# Substitutions in a minibinder against a Rhodococcus TetR family regulator

The target is a TetR family transcriptional regulator from Rhodococcus, possibly just one domain of it.

Target sequence: MEAAADLIARHGYLGVSLSDIGAAAGIVGSGIYRHFNSKGAILVELFDRVIDHLVLSAEKSVAASPDPRITLDILITGHVDFVFQRRALCKVYVREAANLPETDQMRLRWKQRHYVALWEDALCTVRPEVSPQVARILVRSAVSSIHSALNFTSTLETDAVAGVLRGAACRVLDLEPPTAPSP

Starting minibinder: SRPISAEVREFLRRRLRVLRRIFRRQDDARIRAAFERILDRFERLLDAGLATDESVDAFYKALDRYD

All structures and effects on binding here are computed, not measured, and reflect how a structure prediction model rates the interface.

## Round 1: tyrosine 60 to isoleucine

The predicted effect of changing tyrosine 60 to isoleucine is strongly negative. In the parent (the best design so far), this helix 3 tyrosine rests against the target's Arg113 and His114 and hydrogen bonds to the histidine. The variant cannot be placed reliably on the target. Isoleucine is shorter and has neither ring nor hydroxyl, so it plausibly cannot fill the same role.

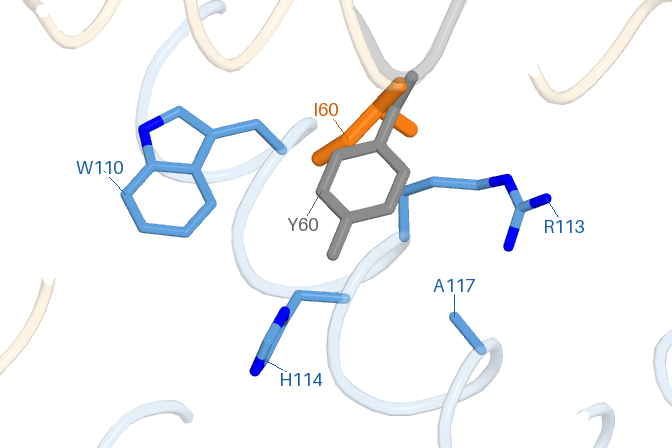
Tyrosine 60 to isoleucine, overlaid on the parent's pose, with the old side chain gray, the new one orange, and target Trp110, Arg113, His114 and Ala117 blue. Only one of the repeated predictions is pictured each time, with dashes for its possible hydrogen bonds; the discussion ignores those that don't recur across predictions.

## Round 2: tyrosine 60 to phenylalanine

Tyrosine 60 to phenylalanine is far inferior by the score, again with no dependable binding mode. The ring survives, but the hydroxyl that could bond to the target's His114 is gone. An aromatic ring alone appears insufficient at this position.

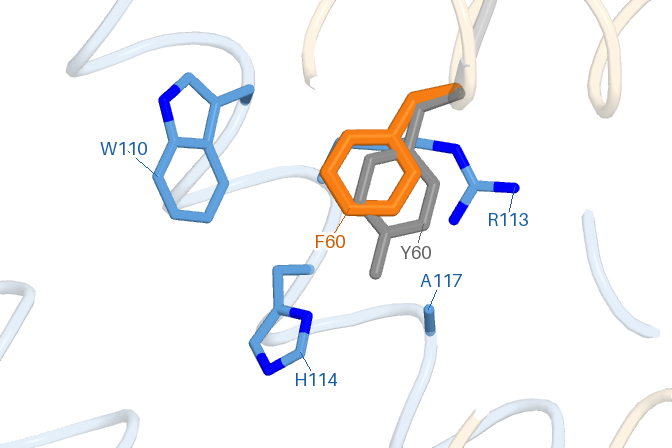
Tyrosine 60 to phenylalanine, overlaid on the parent's pose, near target Trp110, Arg113, His114 and Ala117.

## Round 3: glutamine 26 to glutamate, tyrosine 60 to phenylalanine

Pairing glutamine 26 to glutamate with tyrosine 60 to phenylalanine is computed to be highly unfavorable. The binder's Gln26 sits in a loop and only grazes the target's Pro132 and Gln133. The variant's placement is uncertain, as it is with Phe60 alone, so the added negative charge brings no rescue and its own effect is unknown.

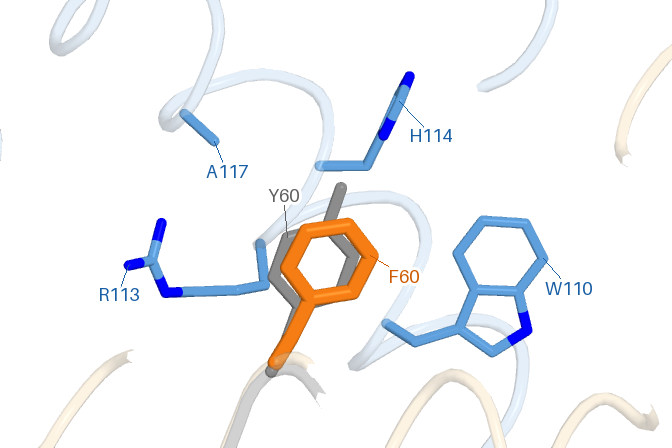
Tyrosine 60 to phenylalanine in the double variant, overlaid on the parent's pose, with target Trp110, Arg113, His114 and Ala117.

## Round 4: arginine 25 to histidine

With arginine 25 changed to histidine, the predicted effect is sharply negative. From helix 1, the parent's arginine hydrogen bonds to the backbone of the target's Cys124, while the variant finds no convincing orientation. Histidine is shorter and mostly uncharged, so it probably cannot replace arginine's long polar reach.

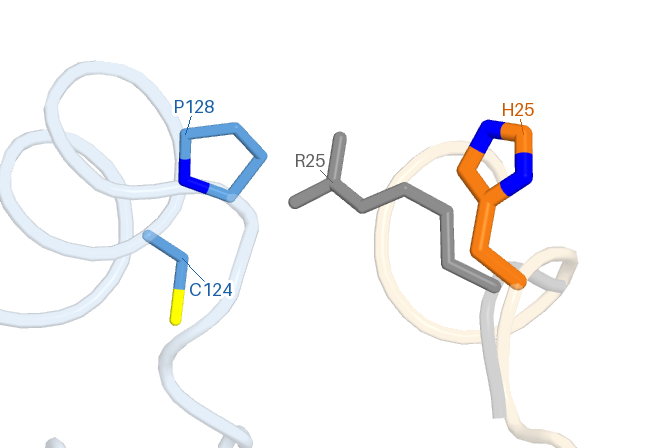
Arginine 25 to histidine, overlaid on the parent's pose, beside target Cys124 and Pro128.

## Round 5: glutamine 26 to methionine

Glutamine 26 to methionine is about level by the score, and the parent stays. Methionine settles against the target's Pro132, a reasonable nonpolar partner that glutamine only brushes. Meanwhile, the backbone hydrogen bond between the binder's Tyr66 and the target's Gln133 disappears. The changes may cancel, or both may matter little.

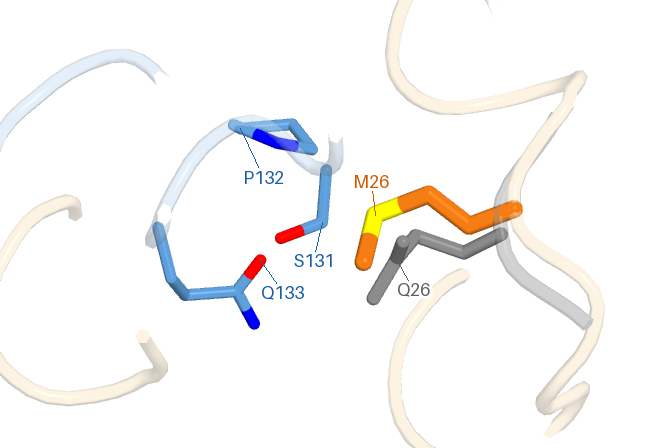
Glutamine 26 to methionine, with target Ser131, Pro132 and Gln133.

## Round 6: tyrosine 66 to phenylalanine

Tyrosine 66 to phenylalanine is computed to be unfavorable. The parent's Tyr66, at the end of helix 3, makes a backbone hydrogen bond with the target's Gln133, and the variant's docking is uncertain. That contact does not explain the result, since phenylalanine has the same backbone.

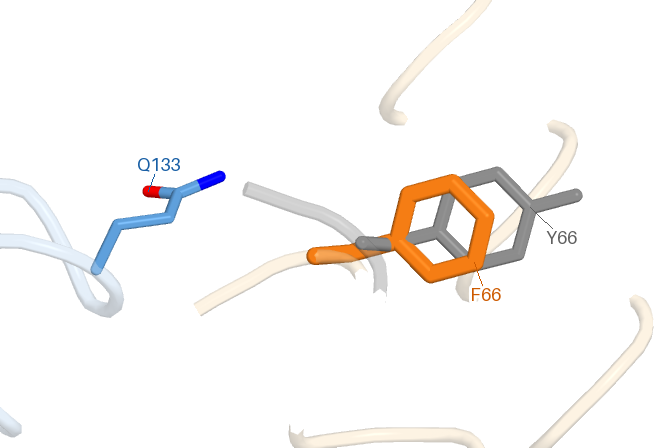
Tyrosine 66 to phenylalanine, overlaid on the parent's pose, next to target Gln133.

## Round 7: phenylalanine 11 to tyrosine, valine 18 to alanine

Together, phenylalanine 11 to tyrosine and valine 18 to alanine are much inferior by the score. Both sit on helix 1, where Phe11 lies against the target's Glu59 and His114, and Val18 against its Asp121. The model cannot settle on a placement for the variant. The added hydroxyl could crowd the interface, or alanine could leave a gap, but neither substitution is tested alone.

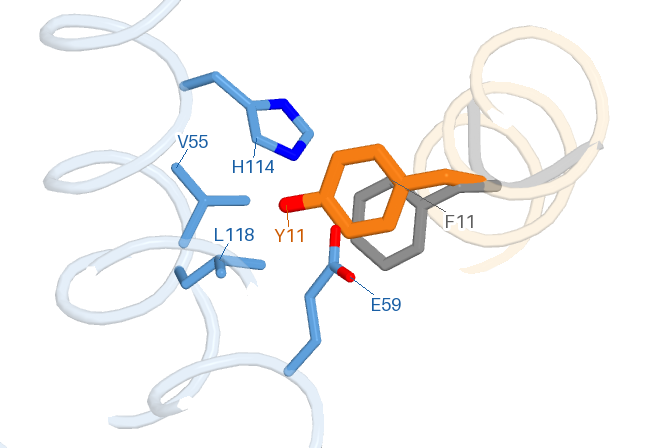
Phenylalanine 11 to tyrosine, overlaid on the parent's pose, among target Val55, Glu59, His114 and Leu118.

## Round 8: aspartate 64 to glutamine

Changing aspartate 64 to glutamine has a large negative predicted effect. This helix 3 aspartate forms salt bridges with the target's Arg113, Arg136 and Arg140, plus a backbone hydrogen bond with Arg136. The variant has no trustworthy binding geometry. Glutamine can hydrogen bond but carries no charge, which suggests that this arginine cluster needs an acidic partner.

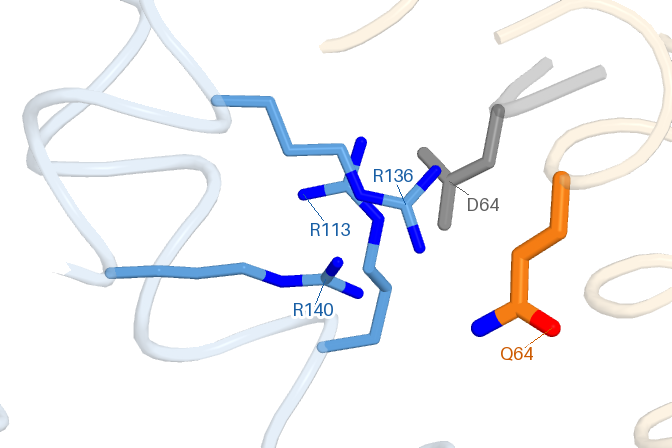
Aspartate 64 to glutamine, with target Arg113, Arg136 and Arg140.

## Round 9: arginine 15 to glutamine, aspartate 57 to glutamate

Arginine 15 to glutamine combined with aspartate 57 to glutamate is far superior by the score, and this variant becomes the parent.

On helix 1, Arg15 lies against the target's His114 and Leu118, hydrogen bonds to the Ala117 backbone and forms a salt bridge with Asp121. Gln15 keeps the His114 contact and bonds to the backbone of Trp110 instead. On helix 3, Glu57 retains the aspartate's contact with the target's Met106 and its salt bridge with Arg109. One carbon longer, it also touches and hydrogen bonds to Trp110.

The binder shifts as a whole. Its Phe11 trades the target's Glu59 for Lys111, its Arg14 takes up Glu59, and its Val18 meets Ala117. The binder's Ile22 loses contact with the target's Cys124, and its Arg25 loses the backbone bond there. A better fit around the target's Trp110 may explain the gain, but the credit belongs to the pair.

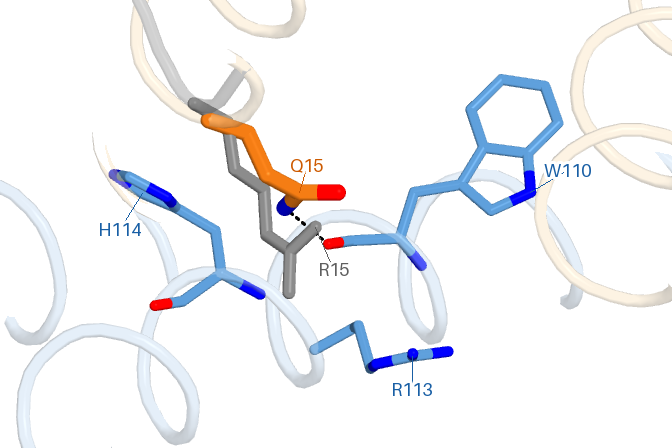
Arginine 15 to glutamine, with the old binder overlaid on the new pose, near target Trp110, Arg113 and His114.

## Round 10: glutamate 57 to methionine, aspartate 67 to asparagine

The predicted effect of glutamate 57 to methionine plus aspartate 67 to asparagine is negative. Met57 gives up the glutamate's contacts with the target's Met106, Arg109 and Trp110, and only skims Thr103. At the binder's C-terminus, Asn67 still touches the target's Arg136 but loses the salt bridge. Removing acids that face arginines is a likely cause, though their separate shares are unknown.

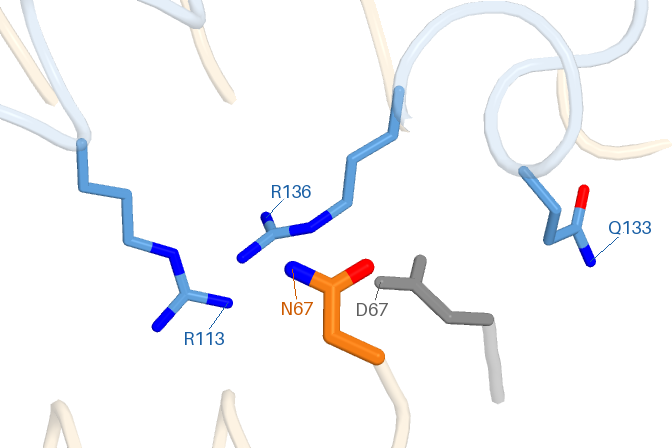
Aspartate 67 to asparagine, with target Arg113, Gln133 and Arg136.

## Round 11: arginine 2 to proline

Arginine 2 to proline is computed to be roughly neutral and is not carried forward. Neither residue makes lasting contact with the target from this N-terminal loop, which probably explains why such different chemistry is tolerated.

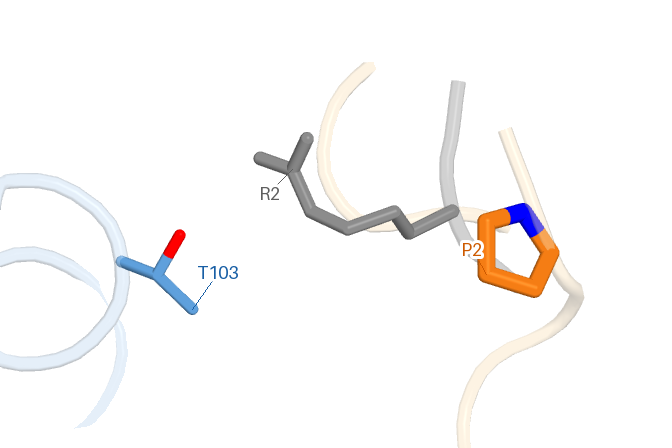
Arginine 2 to proline, with target Thr103.

## Round 12: phenylalanine 11 to leucine, arginine 25 to histidine

Phenylalanine 11 to leucine alongside arginine 25 to histidine is computed to be very unfavorable. In this parent, Phe11 fits against the target's Trp110, Lys111 and His114, whereas the smaller leucine makes only glancing contact with Asp52, Val55 and His114. The binder's Arg25 forms a salt bridge with the target's Asp121, touches Cys124 and hydrogen bonds to Thr125. His25 instead lies on Pro132, with a backbone hydrogen bond to Gln133.

The binder moves, gaining contacts from its Phe23 to the target's Trp110 and from its Tyr60 to Arg107. Its Val18 leaves the target's Ala117, and its Ile22 leaves Glu120 and Asp121. Helix 1 seems to lose its seating. Since His25 is already costly alone in round 4, leucine's contribution is unclear.

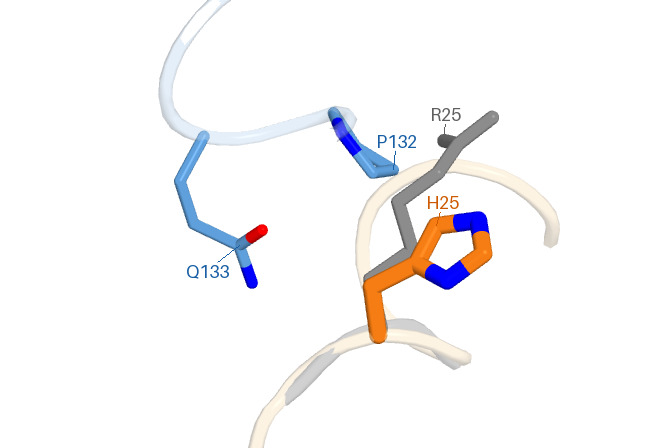
Arginine 25 to histidine, with the old binder overlaid on the new pose, near target Pro132 and Gln133.

## Round 13: valine 56 to alanine

For valine 56 to alanine, the predicted effect is about neutral, so the parent is kept. Both side chains touch the target's Trp110 from helix 3, and a methyl group appears sufficient. The binder's Gln15 loses its bond to the Trp110 backbone, hinting that this bond alone does not account for the gain in round 9.

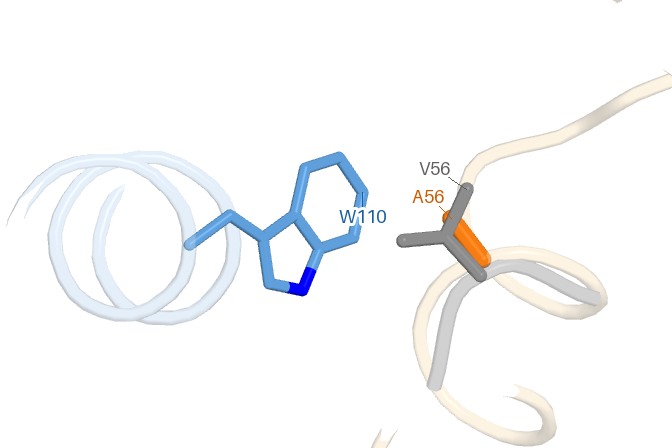
Valine 56 to alanine, against target Trp110.

## Round 14: isoleucine 22 to valine

Isoleucine 22 to valine is computed to be favorable and is carried into the parent. On helix 1, isoleucine touches the target's Ala117, Glu120, Asp121 and Pro132, while valine keeps only Ala117. Elsewhere, the binder's Asp67 gains a backbone hydrogen bond with the target's Arg136. Less nonpolar bulk beside the target's acids may let the helix sit more comfortably, though the contacts do not establish this.

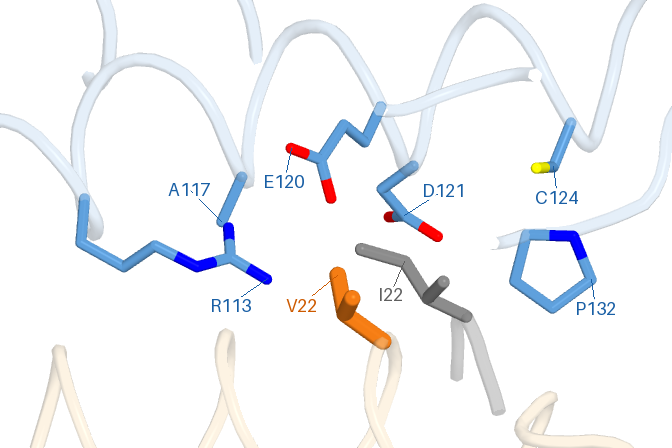
Isoleucine 22 to valine, with target Arg113, Ala117, Glu120, Asp121, Cys124 and Pro132.

## Round 15: phenylalanine 42 to leucine

Phenylalanine 42 to leucine is inferior by the score. Neither side chain holds a contact with the target from helix 2, and the only interface change is an added contact between the binder's Glu57 and the target's Met106. That does not explain the decline. The larger ring may help support the binder's own fold.

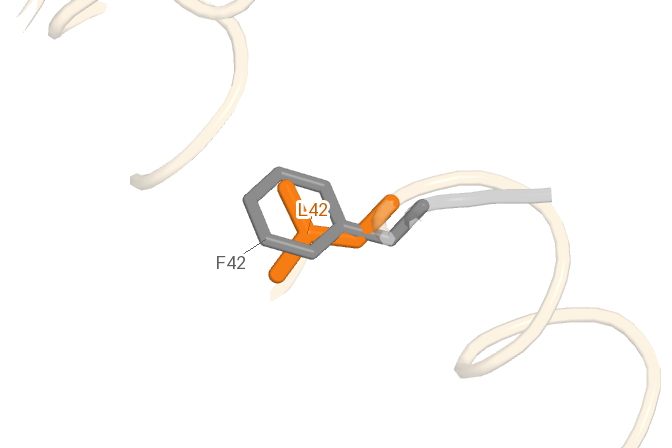
Phenylalanine 42 to leucine, with no target residue close enough to draw.

## Round 16: valine 8 to methionine, arginine 25 to histidine

Valine 8 to methionine with arginine 25 to histidine has a strongly negative predicted effect. On helix 1, Val8 has no persistent target contact in this parent, while the longer methionine reaches the target's Arg107. His25 keeps only the target's Cys124, losing the Asp121 salt bridge, the Thr125 hydrogen bond and the Pro132 contact.

The binder slides, bringing its Phe11 onto the target's Trp110 and its Val22 from Ala117 to Glu120 and Pro132. Its Leu19 leaves the target's Trp110, and its Tyr60 leaves Met106. The result fits the other His25 variants, but methionine's effect cannot be separated out.

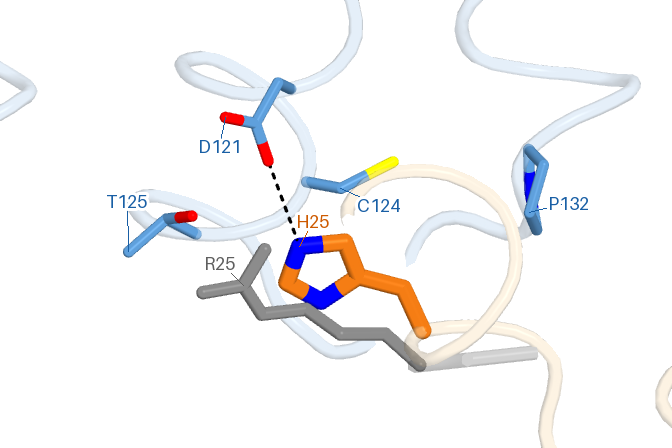
Arginine 25 to histidine, with the old binder overlaid on the new pose, near target Asp121, Cys124, Thr125 and Pro132.

## Round 17: tyrosine 60 to phenylalanine

In the current parent, tyrosine 60 to phenylalanine is far inferior by the score. Tyr60 now lies against the target's Met106 and Trp110, and phenylalanine keeps only Trp110. The pose changes: the binder's Val8 and Val56 reach the target's Trp110 as its Leu19 leaves, its Val22 moves from Ala117 to Glu120, and its Lys61 loses Met106.

Tyr60 has no hydrogen bond to the target's His114 in this parent, so that bond cannot be the whole explanation for the preference. The hydroxyl seems to matter in both poses, for reasons the contacts leave open.

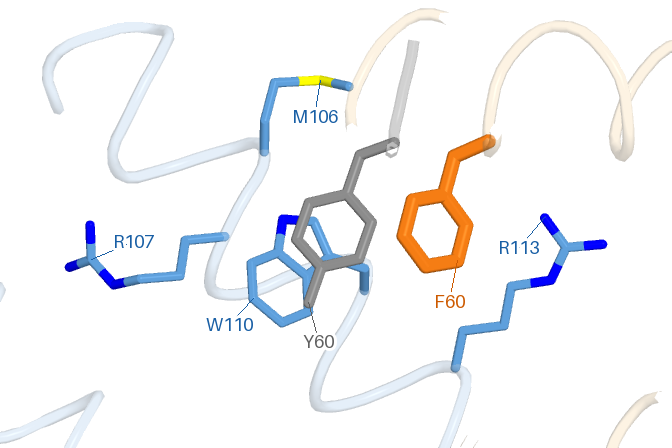
Tyrosine 60 to phenylalanine, with target Met106, Arg107, Trp110 and Arg113.

## The resulting design

The best design comes from round 14 and carries arginine 15 to glutamine, isoleucine 22 to valine and aspartate 57 to glutamate. It is far superior to the start by the score, and its interface is predicted with confidence.

Final sequence: SRPISAEVREFLRRQLRVLRRVFRRQDDARIRAAFERILDRFERLLDAGLATDESVEAFYKALDRYD

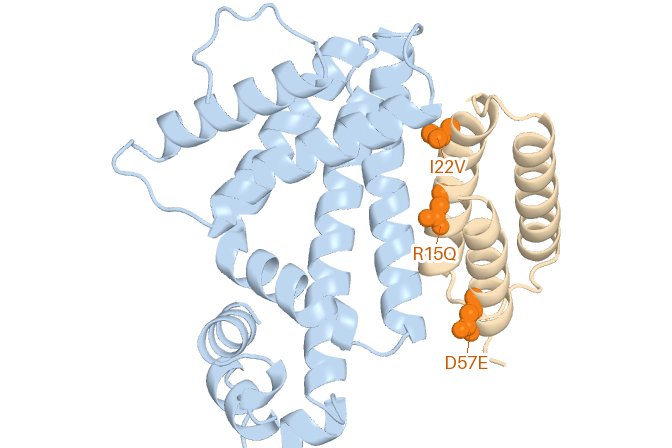
The whole final complex, with the target pale blue, the binder pale orange and side chains that differ from the start as orange spheres.

## What this target wants from a binder

The predictions favor helices 1 and 3 closing around the target's Trp110. The binder's Leu19, Phe23, Tyr60 and Leu63 supply nonpolar surface there, though only position 60 is tested, and it prefers tyrosine to phenylalanine or isoleucine. Further along helix 1, the binder's Phe11 and Val18 cover the target's His114, and valine is favored over isoleucine at position 22, facing Ala117.

Charge matching surrounds this center. The binder's Arg14 pairs with the target's Glu59, and its Arg21 and Arg25 with Asp121. Its Asp64 pairs with the target's Arg109 and hydrogen bonds to Trp110, while its Asp67 engages Arg113 and Arg136. The binder's Gln15 and Glu57 are favored as a pair, although Glu57 touches only the target's Thr103 in the final model.

The predictions argue against histidine at binder position 25, neutralizing Asp64 or the Glu57 and Asp67 pair, removing the hydroxyl from Tyr60 or Tyr66, and shrinking Phe42 to leucine. Binder positions 2, 26 and 56 look more forgiving, each tolerating a substitution with little computed change.